Substitutions in a nanobody designed against a Trichomonas vaginalis KilA-N domain-containing protein

The target was a KilA-N domain-containing protein from Trichomonas vaginalis, modelled with this sequence: MLDEIHRQEREEMENKLEAKDKSIQKRIPRSVPKGKEKNYKYMIYTEELENEEDRDMVMLHLVRRNNKSFYDLAKIYKSDRNWFYRENLPISMTPNEDVKQIVQDTLPQTHYDIKGCTILTFKEDLPLLKEKITEYFDNFKQAE

The starting nanobody, numbered sequentially along its chain, was: EVQLVESGGGLVQAGGSLRLSCVASGITVRFANLAWYRQPPGNERDWVATIVGDLIAYADSVKGRFTVSRDNAKNTLYLQMNSLEPEDTATYYCWDDNNEIWGQGTLVTVSS

Predicted starting complex, target first:
Amino acid sequence: MLDEIHRQEREEMENKLEAKDKSIQKRIPRSVPKGKEKNYKYMIYTEELENEEDRDMVMLHLVRRNNKSFYDLAKIYKSDRNWFYRENLPISMTPNEDVKQIVQDTLPQTHYDIKGCTILTFKEDLPLLKEKITEYFDNFKQAE
Amino acid sequence: EVQLVESGGGLVQAGGSLRLSCVASGITVRFANLAWYRQPPGNERDWVATIVGDLIAYADSVKGRFTVSRDNAKNTLYLQMNSLEPEDTATYYCWDDNNEIWGQGTLVTVSS
Repeated sequence: MLDEIHRQEREEMENKLEAKDKSIQKRIPRSVPKGKEKNYKYMIYTEELENEEDRDMVMLHLVRRNNKSFYDLAKIYKSDRNWFYRENLPISMTPNEDVKQIVQDTLPQTHYDIKGCTILTFKEDLPLLKEKITEYFDNFKQAE
Repeated sequence: EVQLVESGGGLVQAGGSLRLSCVASGITVRFANLAWYRQPPGNERDWVATIVGDLIAYADSVKGRFTVSRDNAKNTLYLQMNSLEPEDTATYYCWDDNNEIWGQGTLVTVSS
């Protein structure tokens, strides 16, 4: 669950990037402008499960965006369902596979189920997962 | 191997309706990040709609007219297109974001 401060930070950042991106598009021809190779964005958002039996569980959705805004996902992006967000990532990064590996390295097998772009896990495991995922993304930036 | 196969395109009069299908193999539609795009003749591909988990989003030009849905038992993604306009004429493509795979497309022609 995102807190209000994190949500507000994402809104400010997205607005600044949209304004900067629009300014760049006006000055640069429609060919591939330099600097766009690092507009890769990554979001993990939460989905509540329908069954009451599963209320202590949550589905994580792994969303990778290559050089596109989140206007199509604005409803989730601006909500407390936006659990983890990063942008300006290099196109060579494989965040979906790396996040899946982090889950497998962090939690016992009985605590998760990974299918496609989804991870089913327990809500109680989210703080530890967020810590490990955050460490991964922060260290990747440093290795640049 | 991931494959996406679109079908259901054809010729339709303005104001009419069509339902497009995207049958997937090698992935499970319920757990995938999928989208519909379209390419009008002589133009670039334009985003139409996105479906990720329980979330569905639409381009402004199609909101209220187009509806995305899934049939998980058939592993199929649908695009219901209503109130079609000549500007909706395009080849429609299904897209799998994670694997970066396009389908082969299905042509929709809307006549005046």

All structures and binding effects described here were computed rather than measured, and only experiments could confirm them.

The first mutant carried G53Q/D54W in CDR2, and its predicted binding was greatly weakened relative to the starting design, which served as the template. Binder G53 had grazed target Y45, E47 and H61, while D54 had formed a salt bridge with target R81 despite lying against the like-charged E47. The mutant could not be placed reliably on the target. Crowding and loss of the bridge were both plausible causes.

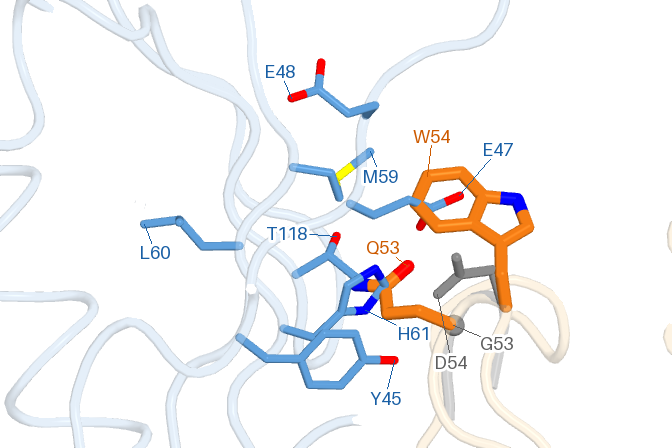
G53Q/D54W laid onto the template's pose near target Y45, E47 and H61, with old side chains gray, new ones orange and target residues blue. Throughout, dashed lines are the polar contacts of just the one model drawn; a bond that most other predictions lack is treated as absent in the text.

For predicted binding to the target, V52E/A57N was very harmful. In the template's CDR2, V52 lay against target Y45 and hydrogen-bonded to it through the backbone, and A57 rested on target D72. No dependable complex emerged. A carboxylate at position 52 may have been costly to bury beside an aromatic ring, although the larger side chain at 57 could also have interfered.

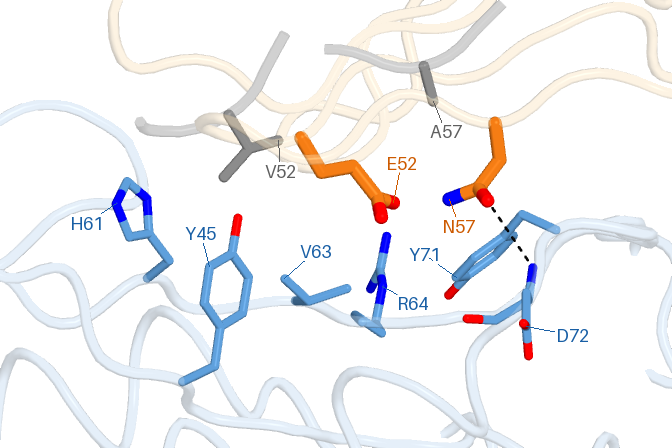
V52E/A57N with target Y45, H61, V63 and D72.

Against the target, the CDR1 mutant R30G/F31D was predicted to perform about on par with the template, and it was not retained. Neither residue at position 30 made a steady contact. Binder F31 had leaned on target K115 and T118, whereas D31 met K115 and G116 in a shifted pose. The main-chain hydrogen bond to target C117 survived, suggesting that this bond could do without the aromatic ring.

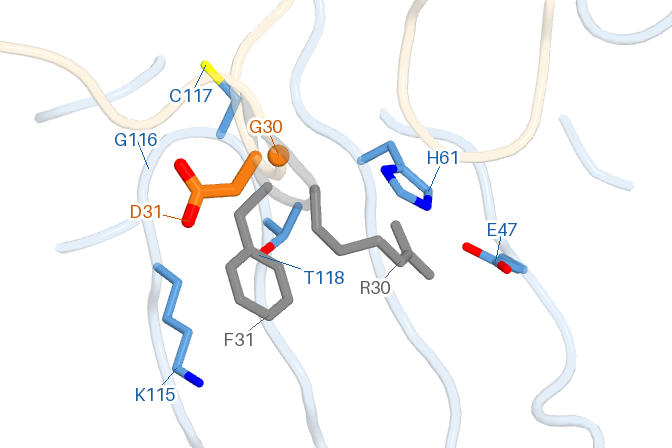
R30G/F31D with target K115, G116, C117 and T118.

The F31L/D97A mutant, built from the same template, was modelled as a much weaker binder. L31 still touched target K115 but lost T118 and the main-chain bond to C117. In CDR3, D97 had only brushed target R64, and A97 only brushed R65. Binder N33 gained a hydrogen bond to target R65, while binder L55 left target L73. The missing main-chain bond may have mattered, as may the removal of an acid near two arginines.

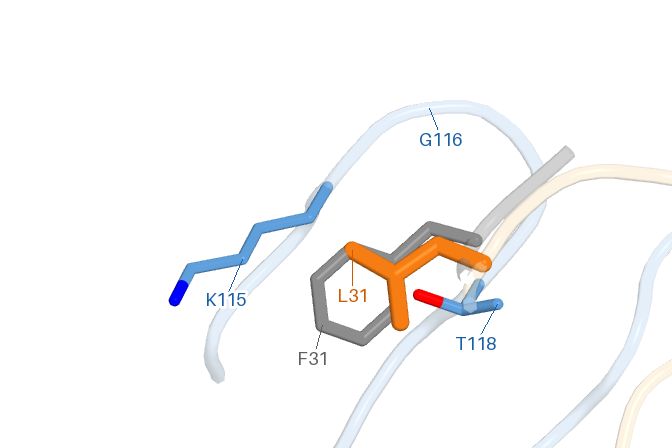
F31L with target K115, G116 and T118.

With F31T/G53D, computed binding fell far below that of the template. The substitutions removed the ring that had lain on target K115 and T118 and introduced an acid where glycine had sat near target E47. Charge repulsion or lack of room could have contributed, but no trustworthy pose was available to show either.

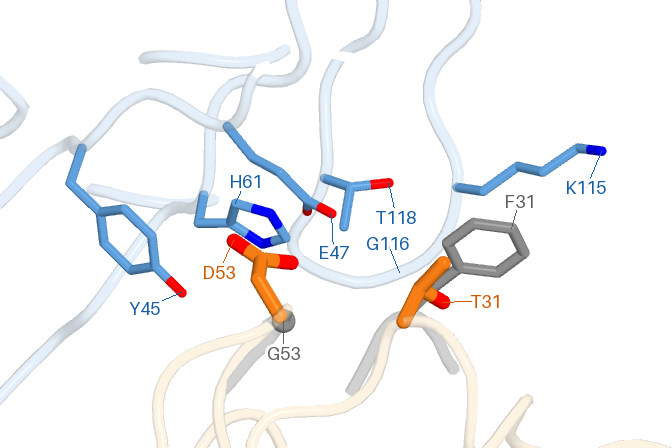
F31T/G53D laid onto the template's pose near target Y45, E47, K115 and T118.

R30K/F31I was strongly detrimental to predicted binding, and the binding mode became uncertain. Binder R30 had lacked a steady partner, whereas F31 had engaged target K115, C117 and T118. A β-branched isoleucine might have disturbed the backbone pairing with C117, but the contacts did not establish why two fairly conservative changes cost so much.

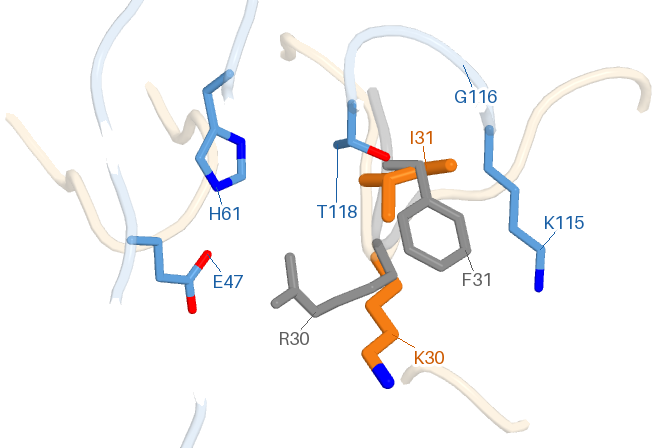
R30K/F31I laid onto the template's pose near target K115, G116 and T118.

The D54R/A57V mutant performed far worse than the template in the predictions. R54 exchanged the salt bridge to target R81 for bridges to E47 and E50 and a hydrogen bond to the E48 backbone, while V57 stayed on target D72. As the pose shifted, binder V52 reached target H61 and binder L55 lost target L73. The attractive new charge pairs left the result unexplained, unless forming them pulled CDR2 out of a better position.

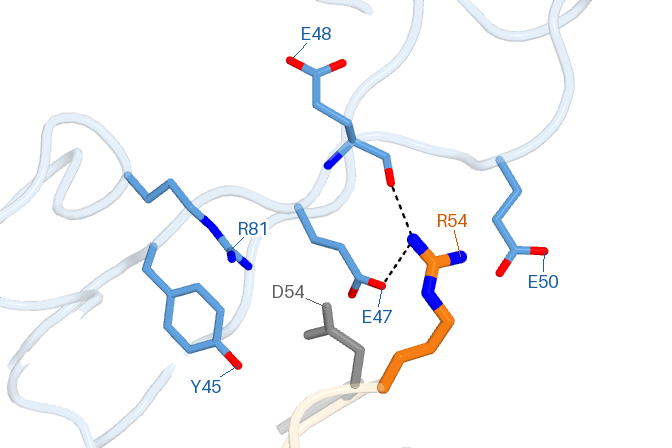
D54R with target E47, E48, E50 and R81.

The L55W/N98D mutant was built next and was predicted to be the stronger binder, so it became the template. Binder L55 had contacted L73 and I76 on a target helix. W55 kept both, reached K75 and hydrogen-bonded to the D72 backbone, consistent with an indole offering a broad nonpolar face and an NH donor. In CDR3, D98 preserved the hydrogen bond to target N96 and the contact with C117, and added packing against N96. Either substitution could have supplied the gain.

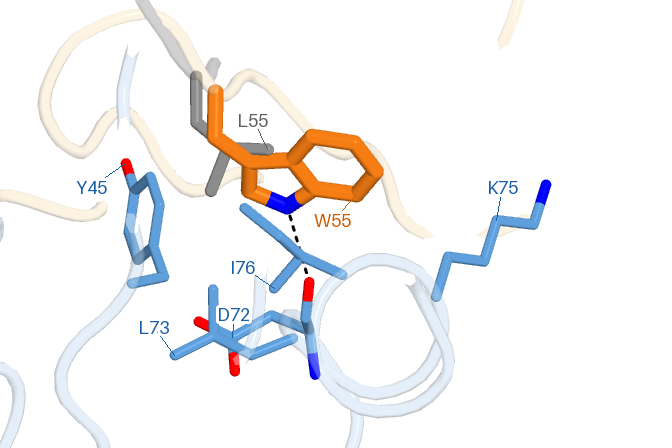
L55W with target D72, L73, K75 and I76.

For D54T/W55I, predicted binding was greatly weakened relative to the new template. T54 lost the salt bridge and merely skimmed target Y45 and R81. I55 touched target Y45, L73 and I76 but gave up K75 and the bond to D72. In the altered pose, binder W47 and D97 parted from target Y71 and R65, respectively. A new salt bridge from binder D98 to target K100 apparently did not make up for these losses.

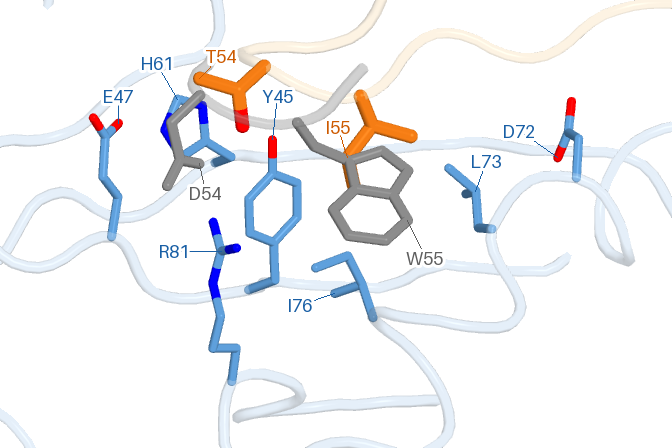
D54T/W55I with target Y45, L73, I76 and R81.

For modelled binding, V52W/D98M was highly damaging, and no reliable pose was found. Tryptophan may have been too large for the space that binder V52 occupied beside target Y45. Methionine also removed the carboxylate from position 98, which had hydrogen-bonded to target N96.

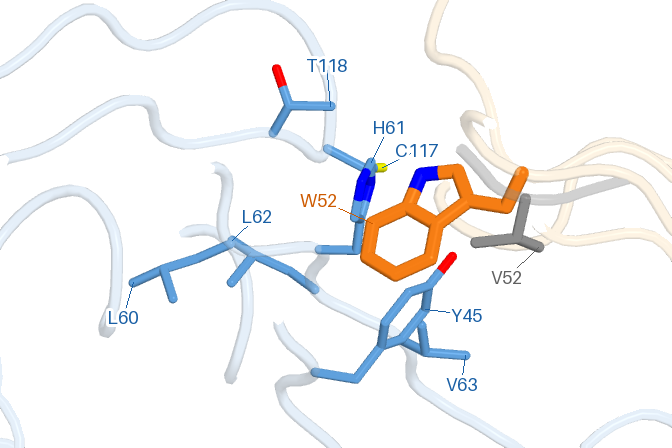
V52W laid onto the template's pose near target Y45, H61 and V63.

Against the target, W55M/E100I was computed to perform worse than the template. M55 retained target L73 and I76 but not K75 or the bond to D72. Binder E100 had formed a salt bridge with target R64, which I100 scarcely reached. The pose moved, and binder D97 came away from target R65. Nonpolar contact alone seemed a poor replacement for the lost polar interactions.

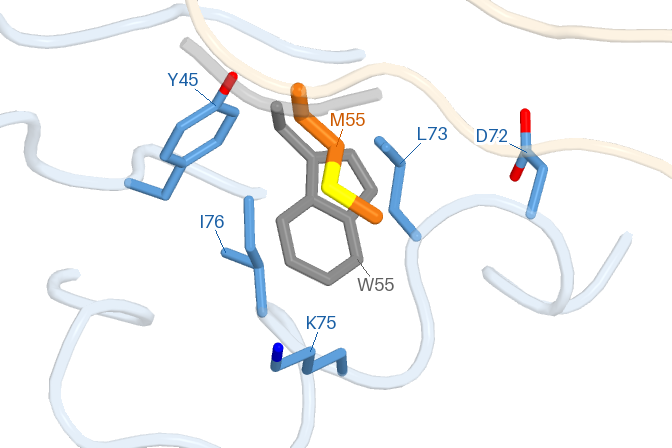
W55M with target D72, L73, K75 and I76.

Derived from the same template, D54R/D98L was predicted to be a far weaker binder and had no well-defined placement. It removed the acid paired with target R81 and the acid bonded to target N96. These sat in different binder loops, so the interface may have loosened at two places at once.

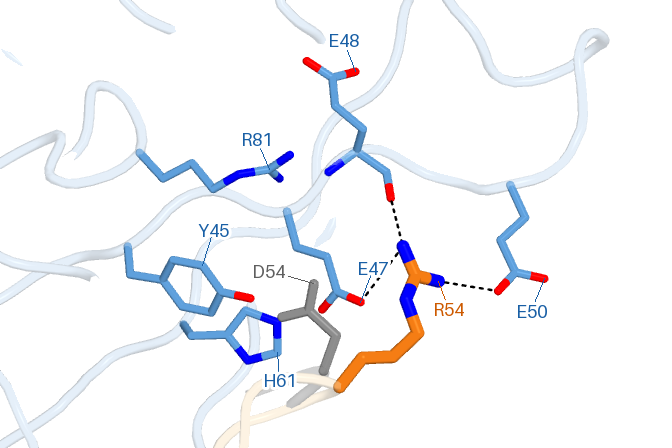
D54R with target Y45, E47, E50 and R81.

The next mutant combined V52L/D54R, and its expected binding dropped steeply relative to the template. Its contacts could not be assigned with confidence. Leucine kept position 52 nonpolar but changed the shape presented to target Y45, and arginine could not pair with target R81. All three mutants containing D54R had fared very poorly, which cast suspicion on it, although it was never tested alone.

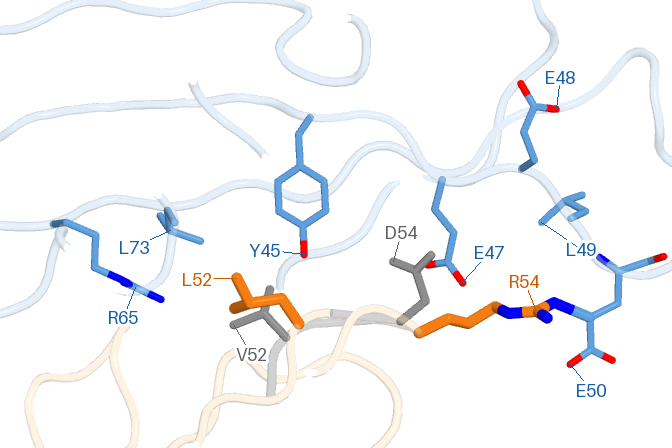
V52L/D54R with target Y45, E47, E50 and L73.

For predicted binding, N33L/A57K was severely harmful, leaving no credible pose. In CDR1, N33 had hydrogen-bonded to the backbone of target L62 and rested against C117, and a leucine side chain could not supply that bond. Lysine at 57 might have been expected to suit target D72, but it may have been too long for a site where alanine already made contact.

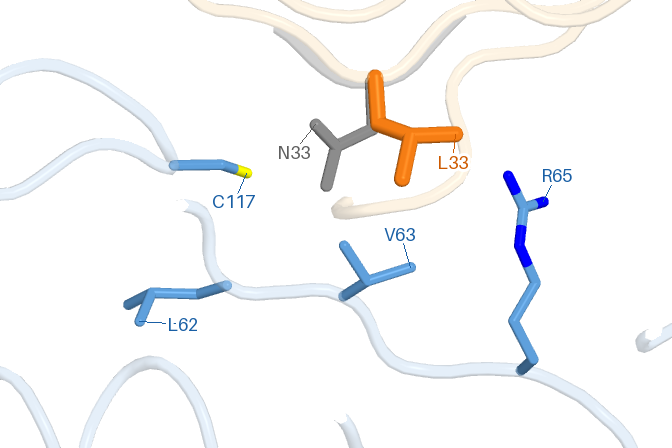
N33L laid onto the template's pose near target L62, V63, R65 and C117.

The V52I/N99S mutant was predicted to perform better than the template and replaced it. I52 kept the backbone hydrogen bond and packing with target Y45 and extended to H61 and V63, whereas position 99 had no steady contact before or after. The pose shifted, bringing binder W95 onto target R65 and breaking the salt bridge between binder E100 and target R64. Isoleucine plausibly filled spare room while keeping valine's β-branched shape, though an indirect effect of S99 could not be excluded.

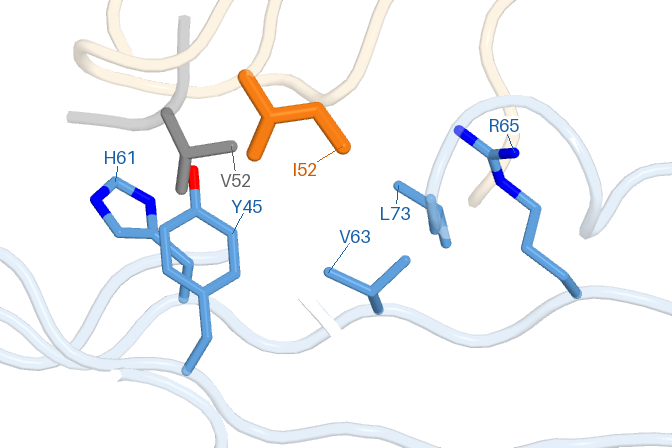
V52I with target Y45, H61 and V63.

The W95V/D98M mutant, built from this template, was the weaker binder in the predictions. Binder W95 had covered target R65 and S69, but the shorter V95 made no lasting contact. M98 touched target N96 and C117 and removed a like-charge pairing with target E97, at the cost of the hydrogen bond to N96. In the shifted pose, binder R30 bridged to target E47, and binder D54 and W55 engaged target Y45. However, binder I52 and E100 lost their hydrogen bonds to target Y45 and Y40, respectively, and the losses apparently outweighed the gains.

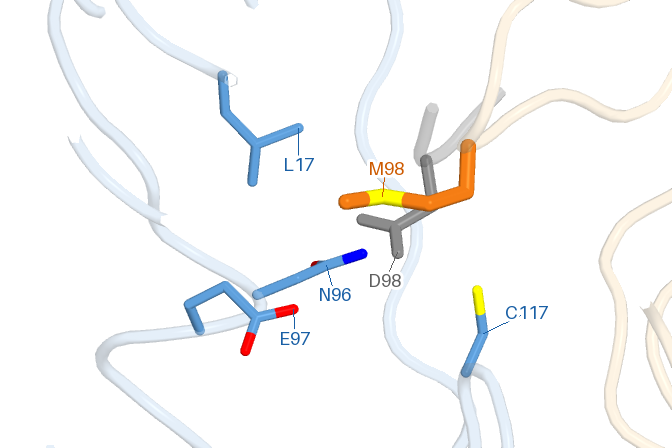
D98M with target N96, E97 and C117.

With D54T/W55L, predicted binding was weakened relative to the template. T54 stayed against target E47 without the bridge to R81, and L55 kept target I76 but traded D72 and L73 for Y45. As the pose changed, binder W47 and D60 engaged target K75, binder K63 moved away from that like charge, and binder E100 regained target R64. These gains seemed insufficient, given that binder N33 also lost target C117 and binder I52 lost its backbone bond to target Y45.

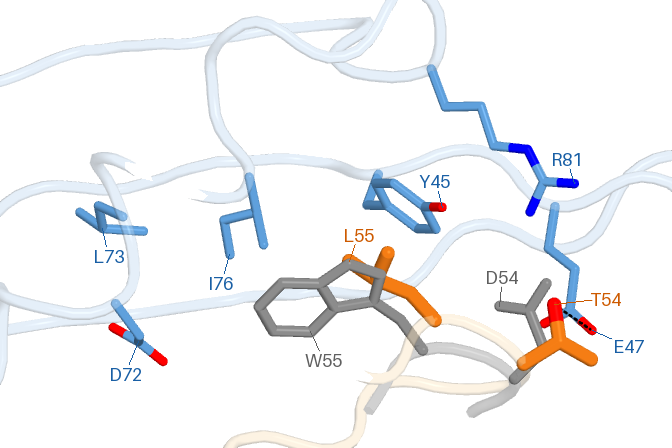
D54T/W55L with target Y45, E47, I76 and R81.

The best design overall carried V52I/L55W/N98D/N99S. It was predicted to bind far better than the starting nanobody, through a confidently modelled interface, and had this sequence: EVQLVESGGGLVQAGGSLRLSCVASGITVRFANLAWYRQPPGNERDWVATIIGDWIAYADSVKGRFTVSRDNAKNTLYLQMNSLEPEDTATYYCWDDDSEIWGQGTLVTVSS

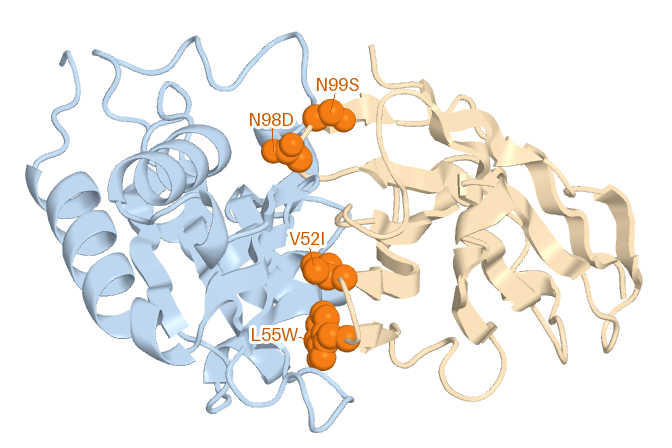
The final complex, with the target pale blue, the binder pale orange and the V52I/L55W/N98D/N99S side chains as orange spheres.

Because substitutions always came in pairs, preferences at single positions remained inferences. In CDR2, the predictions favored a β-branched nonpolar residue at 52, preferably isoleucine, against target Y45, H61 and V63. They also favored aspartate at 54 to pair with target R81, and tryptophan at 55 across target D72, L73 and I76, with binder W47 and T50 holding the same helix. In CDR1, they favored hydrogen bonds to the target backbone, from asparagine at 33 to L62 and from the main chain at 31 to C117, the latter supported by either phenylalanine or aspartate. In CDR3, they favored W95 and D97 against target R65, aspartate at 98 bonded to target N96, and glutamate at 100 within reach of target Y40 or R64.

The predictions disfavored mutants that enlarged binder G53 or A57, placed glutamate, leucine or tryptophan at 52, removed the acid at 54, shrank W55 or W95, or put nonpolar side chains at 33, 97, 98 or 100. Those with leucine, isoleucine or threonine at 31 also fared poorly. New salt bridges appeared in several mutants with weaker predicted binding and were a poor guide by themselves. What the predictions favored on this target was added packing that left the hydrogen bonds to Y45, L62, N96 and C117 and the salt bridge to R81 intact.